Designing a minibinder against an ArsR family regulator

A tyrosine on one of the target's helices is the landmark of this site, and the starting binder gathers two helices and their connecting loop around it. The target is a putative ArsR family transcriptional regulator from Ignavibacteria, possibly a single domain of it, and the binder has 65 residues.

Target sequence: MDKLIEKFKALSDETRLRILNLFLKSGKNLCVCELMDALQLPQYAISKALTILKSADFFTTEKEGTWVYYKLKKESQENKNILSFIKNNLSSTILDQDEERLNKRLMLREKDKCVVGIIPEEDLLKLIKEKIED

Starting binder: SLAELQNELYELLEEFVIKIDDNEEYVELYEEYWQRAEEAFFEEDEEEIEELIEEVEADMEELEQ

This is the structural model for those sequences.
């Protein structure tokens, strides 16, 4: 009972649902910097949200070089049921905007790996523009 | 090793972010720590990573009081 209560408490937040939506829609393991840019939120907000979700058993982390990727835990039937419900019932303009920004941010990956961290927005937009024009 | 130091700092910052509990003074400090950490990770600056670990540990002890 307590473990399930913790999961529902972790899901009862707009930012945390926005994060989960991006993992569900992209099907990718994501870095904090990518989520920061997609949601347009500061490091503290994203890191806190991810840590809460991880403590509720929704995420694991994988370290590859200097990068930490968050990965949805889909193996348990409990998580499968909860995540399926969320995926099928979340829809809003905010979520569509998050997905659009994430798709552009993911263009900066090289061989589907993070290579660009936290940089000023001006530099970020310049890099994205260069990728589109290639 | 560098990888062990990076993992230690990362896990420490995960613990720190929860303990801050929206305390604005420490939120700003958390943001500064991550900026320094990201730079130290890319530069492979083990000395800076060790310094960051010590600074975060000190702040967490202060929060527990």

That tyrosine is Y44. On the target, it shares a helical surface with Q43, S47, K48, T51 and K54, beside strands bearing K63, V68 and Y70 and a loop bearing T66. Every structure and outcome here is a computed prediction, not a laboratory measurement. Each step edits the parent sequence, meaning the best binder so far, and is compared with it.

1. F42H leaves predicted binding about the same. Neither phenylalanine nor histidine makes lasting contact with the target from this spot on the binder's second helix. The edit is not kept.

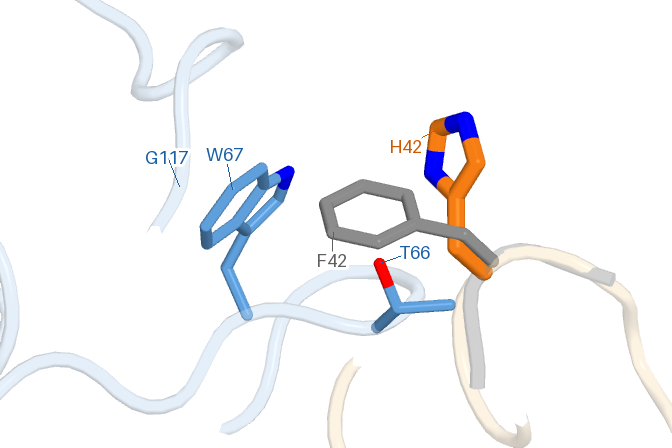
F42H near target T66, W67 and G117, with the old side chain gray, the new one orange and target residues blue. The close-ups each come from a single predicted structure, whose polar contacts are dashed; the description keeps to bonds found in a majority of the models.

2. Q6L/V27Q/W34L/F42V is predicted to impair binding severely, and no reliable complex emerges. In the parent sequence, V27 rests on target Y44 and W34 on target Q43, while positions 6 and 42 contribute little. Making the first contact polar and shrinking the second may undermine the second helix's grip. The parent sequence stays.

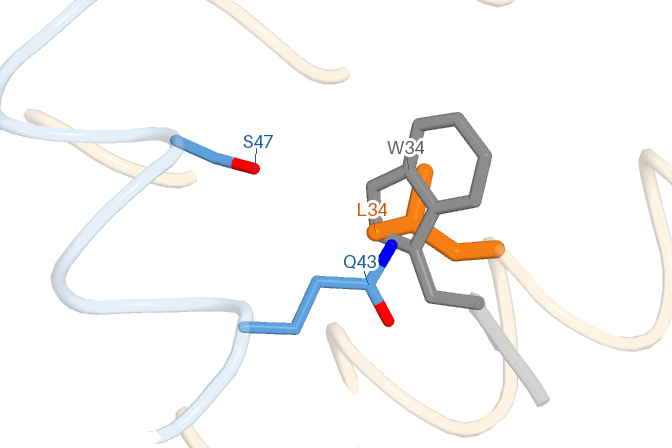
W34L with target Q43 and S47.

3. With E38H, the modelled interface improves. On the second helix, histidine preserves the glutamate's packing against target I118 and adds a hydrogen bond to target Q43. A ring that can both pack and hydrogen-bond plausibly suits this mix of greasy and polar neighbours. This becomes the parent sequence.

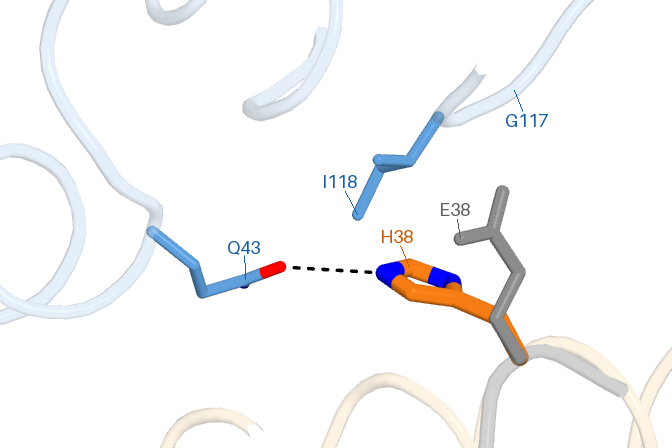
E38H with target Q43, G117 and I118.

4. Q6E/Y30H/W34F/F42H is predicted to improve binding. On the first helix, E6 forms a salt bridge with target K63, while binder N7 loses its hydrogen bond there. H30 hydrogen-bonds to target Q43 where tyrosine bonded to S47, and binder E31 lets go of Q43. F34, smaller than tryptophan, adds the target's hydrophobic V32 and I118 to its Q43 contact. H42 settles against target T66, and binder H38 now lies on target W67. Charge pairing and a better hydrophobic fit could both help, but their effects cannot be separated. All four edits are carried forward.

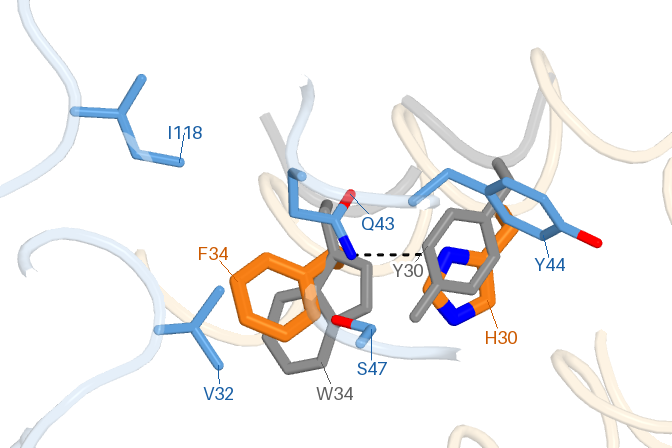
Y30H and W34F with target V32, Q43, Y44, S47 and I118.

5. After E14Q/F34H, the modelled interface deteriorates sharply. Q14, on the first helix, hydrogen-bonds to target K54 and Y70 but lacks the charge for the salt bridge to K54. The more polar H34 keeps target Q43 while losing V32 and I118. Either loss could explain the result, and both edits are dropped.

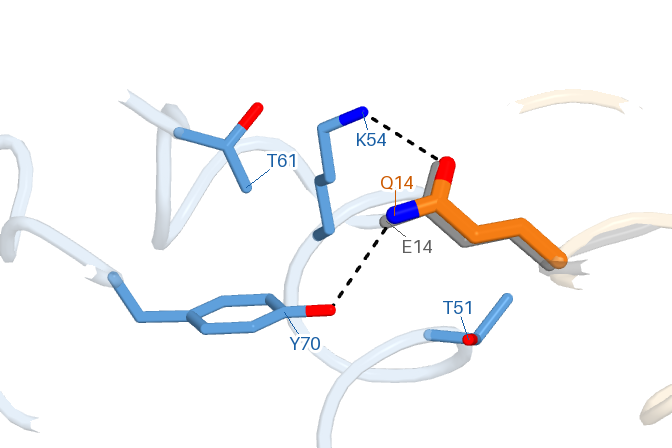
E14Q with target T51, K54, T61 and Y70.

6. I20A makes little difference to predicted binding. Isoleucine at the end of the first helix leans on target Y44, whereas alanine only grazes it. Other binder residues also surround that ring, which may make this contact dispensable. The parent sequence keeps I20.

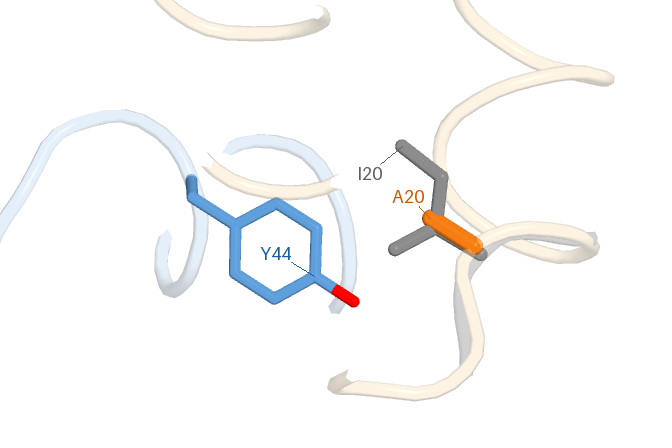
I20A beside target Y44.

7. Y10I/I20P/E31R/F34W is predicted to impair binding greatly, leaving no trustworthy placement for the binder. The old side chains meet target V68 and Y70 (position 10), Y44 (20 and 31), and V32, Q43 and I118 (34). Proline could distort the end of the first helix, and arginine reverses a charge beside Y44, but no single cause is established. Nothing is kept.

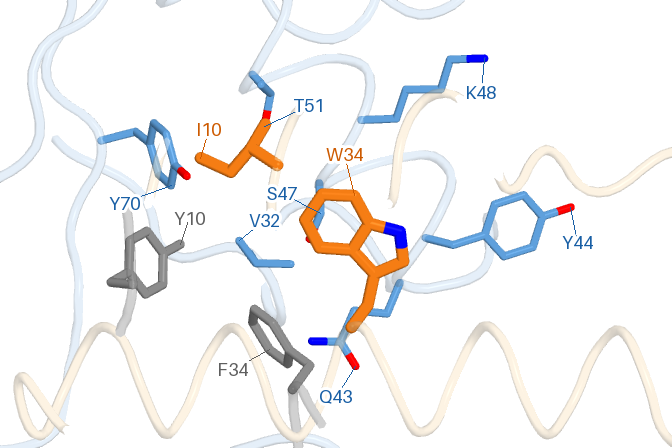
F34W and Y10I with target V32, Q43, Y44 and Y70.

8. With E6K/Y10K/E31L/H42F, the modelled interface deteriorates so far that the binder's position is uncertain. The edits remove the salt bridge to target K63 and alter contacts with V68, Y70, Y44 and T66. Placing lysines near the target's own lysines may cause repulsion. The set is discarded.

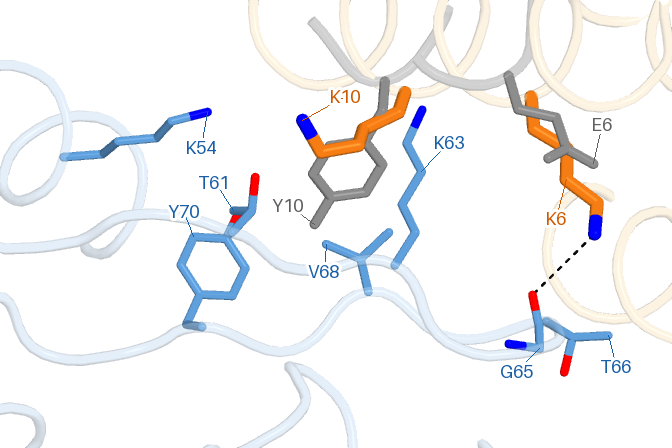
Y10K and E6K with target K54, K63, V68 and Y70.

9. E6R/Y10W/E14K/D22F is predicted to impair binding drastically, with no dependable complex. Binder E6, E14 and the loop residue D22 normally pair with target K63, K54 and K48, respectively. These edits reverse or erase those negative charges, a likely cause, and also put a larger ring by target V68. The parent sequence stands.

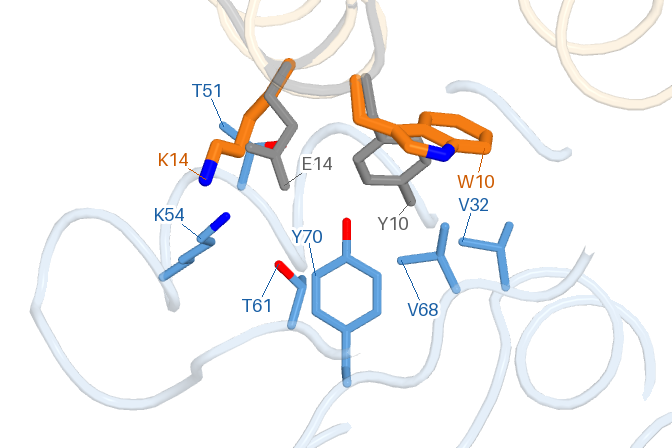
Y10W and E14K laid onto the parent sequence's pose, with target K54, V68 and Y70.

10. Under E6Y/Y10L/F34W/H38D, the modelled interface deteriorates markedly. Y6 gives up the salt bridge to target K63, and L10 loses target Y70 and only brushes V68. W34 misses target I118, while D38 leaves target W67 without finding another partner. New contacts from binder N7 to target K63 and binder H42 to target T66 apparently cannot compensate. None is retained.

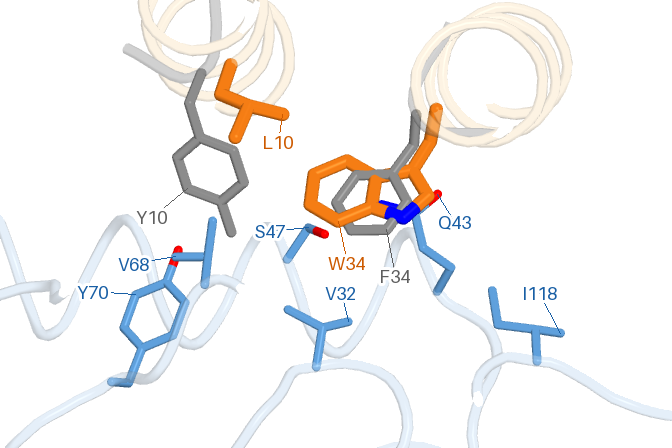
F34W and Y10L with target V32, Q43, V68, Y70 and I118.

11. S1G/K19A/F34W/H42Y is predicted to impair binding substantially. Positions 1 and 19 have no stable target contact before or after, so suspicion falls on the second helix. There W34 holds target Q43 but loses V32 and I118, and Y42 scarcely reaches target T66. Binder E31 gains a hydrogen bond to the target's Y44 backbone, yet the larger rings seem to fit less well. These edits are dropped.

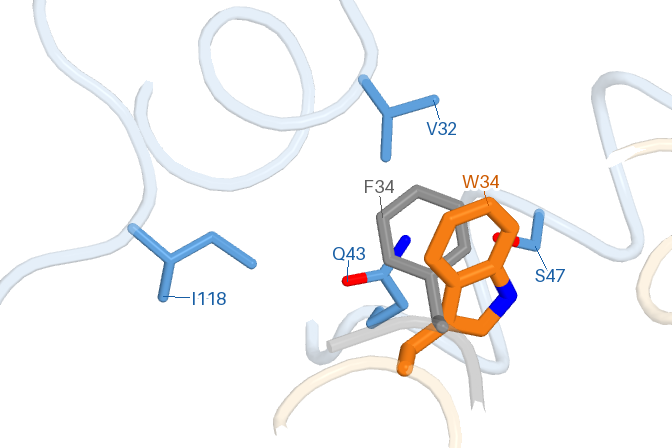
F34W with target V32, Q43, S47 and I118.

12. With F41L, the modelled interface deteriorates. Phenylalanine on the second helix spans target K63 and T66, whereas leucine reaches only T66. Binder Y10 and E14 also lose their hydrogen bonds to target Y70. The broad ring probably offers a better surface for the lysine's hydrocarbon stem, and F41 stays.

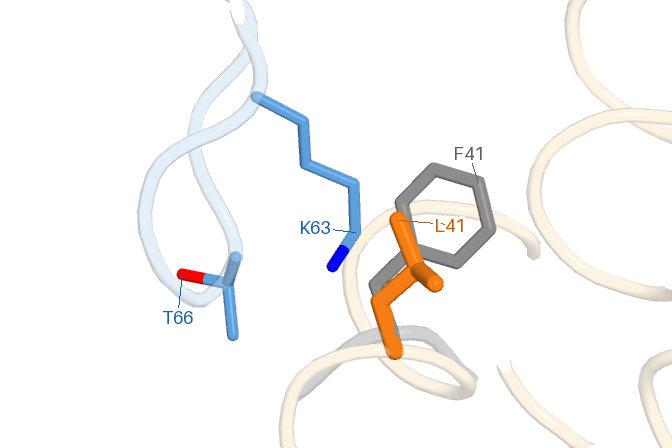
F41L with target K63 and T66.

13. I20V leaves the modelled interface about as good as before. Valine still contacts target Y44, though binder V17 loses a backbone hydrogen bond to it. As with alanine, a smaller side chain seems tolerated here. The parent sequence is unchanged.

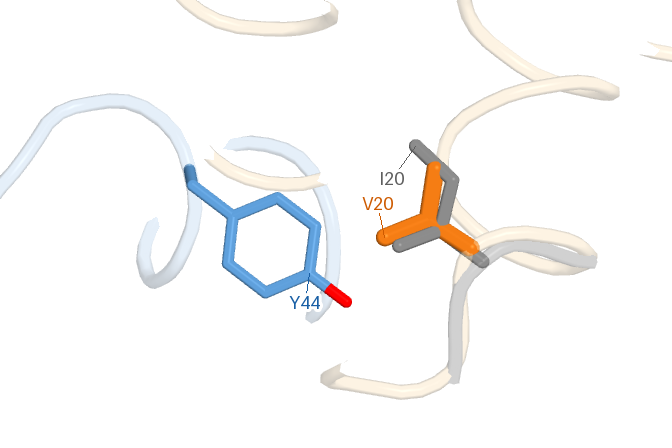
I20V beside target Y44.

14. Y10W/E14F/I18L/H30T is predicted to impair binding heavily, and no convincing complex forms. Bulky rings at 10 and 14 may crowd the target around Y70, and F14 cannot pair with target K54. The edits also change I18, which lies on target T51 and I52, and remove the histidine that bonds to target Q43. All are rejected.

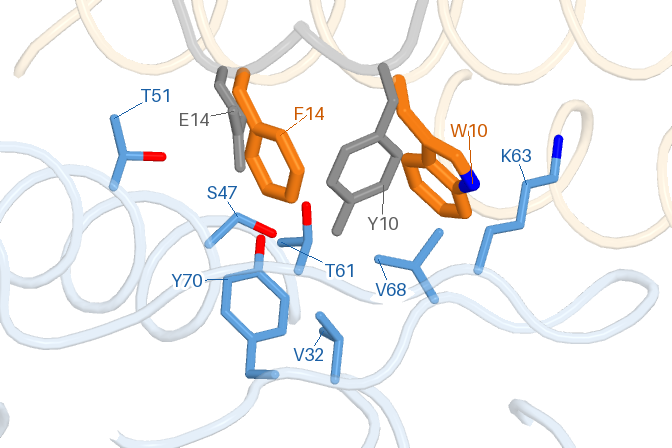
E14F and Y10W with target T51, K63, V68 and Y70.

15. Following E14Q/D21L/D22E/F41I, the modelled interface deteriorates badly, with the binder's placement unresolved. The charge facing target K54 goes again, as does the ring against target K63. In the loop, D21 has only glancing contacts, but D22 bonds to target Y44 and K48, a geometry that the longer glutamate may not reproduce. The parent sequence remains.

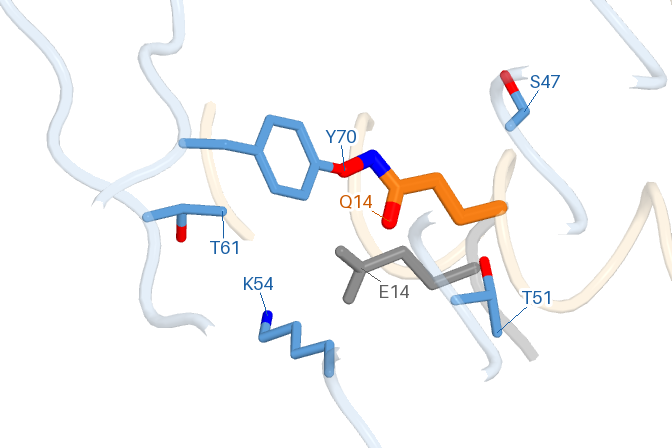
E14Q with target S47, T51, K54 and Y70.

16. E14Y/I20Y is predicted to impair binding strongly and yields no credible pose. Tyrosine at 14 cannot form the salt bridge to target K54, while at 20 it may crowd target Y44. Tolerance of smaller residues at 20 says little about larger ones, so both edits remain suspect, and neither is kept.

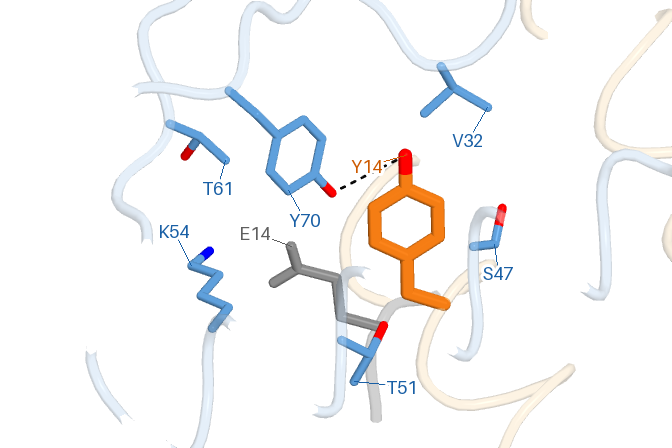
E14Y with target T51, K54, T61 and Y70.

17. With E14R/I18K/I20G/D22G, the modelled interface deteriorates steeply and has no well-defined arrangement. Positive charges replace the partner of target K54 and the hydrophobic cover on target T51 and I52. The glycines strip away side chains that meet target Y44 and K48, and may loosen the loop. The set is abandoned.

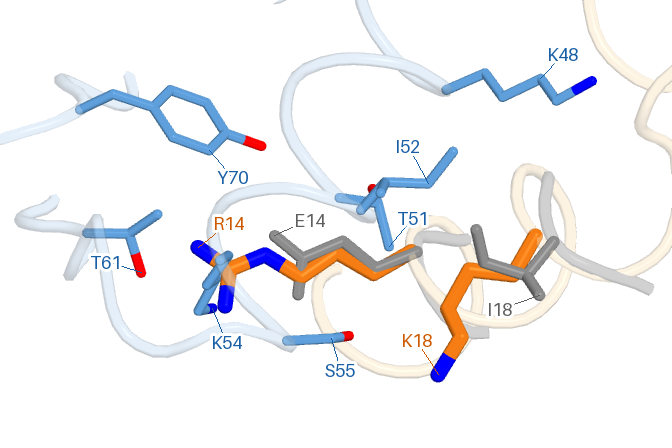
E14R and I18K laid onto the parent sequence's pose, with target K48, T51, I52 and K54.

18. Y10I/H38Q is predicted to improve binding. I10 keeps target V68 and trades Y70 for packing against K63, while binder E14 also loses its bond to Y70. Q38 retains target W67 and adds both packing on T66 and a hydrogen bond to its backbone. The amide may anchor that loop, though either edit could drive the gain. Y10I also appeared in step 7, where its companions may have caused the damage. Both edits are kept.

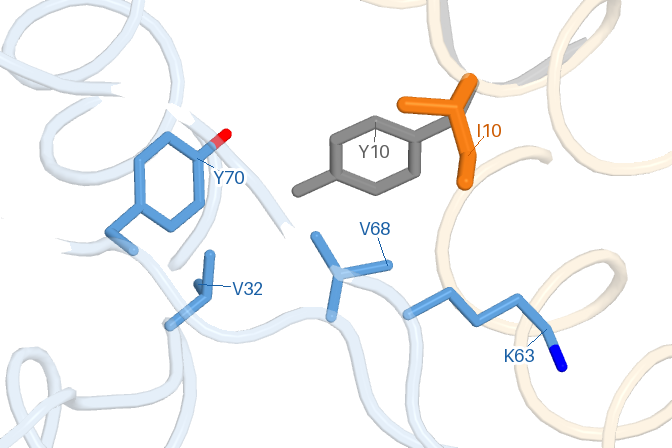
Y10I with target V32, K63, V68 and Y70.

Step 18 gives the best design overall, differing from the start by Q6E/Y10I/Y30H/W34F/E38Q/F42H. Its interface is confidently modelled, and it is predicted to bind far better than the starting binder.

Final binder: SLAELENELIELLEEFVIKIDDNEEYVELHEEYFQRAQEAFHEEDEEEIEELIEEVEADMEELEQ

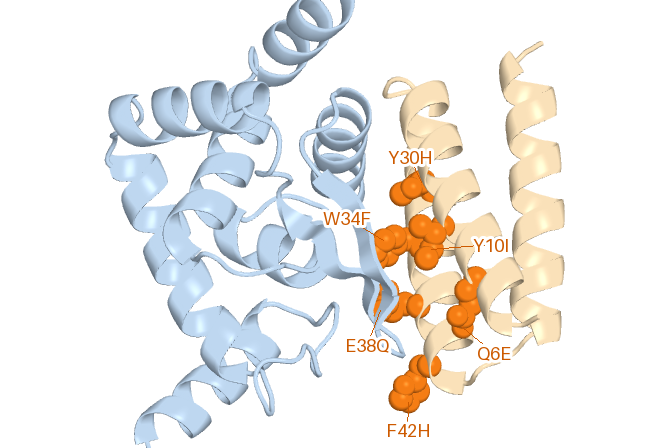
The final complex, with the target pale blue, the binder pale orange and side chains that differ from the start as orange spheres.

For this target, the predictions favor acidic binder residues at 6, 14 and 22, facing target K63, K54 and K48. They favor aliphatic side chains at 10, 17 and 18, covering target V68 and the helix around T51. Phenylalanine suits 34, against target V32, Q43 and I118, and 41, against K63 and T66. Polar side chains that both pack and hydrogen-bond fit at 30, beside target Q43, and at 38 and 42, beside T66. Target Y44 is enclosed by binder residues 17, 20, 22, 27, 30 and 31, of which 20 can shrink at little predicted cost.

The predictions argue against removing or reversing those acidic charges, putting tryptophan or histidine at 34, and replacing the ring at 41 with leucine. Only the last of these warnings rests on an isolated edit. The others are inferred from edits made in combination.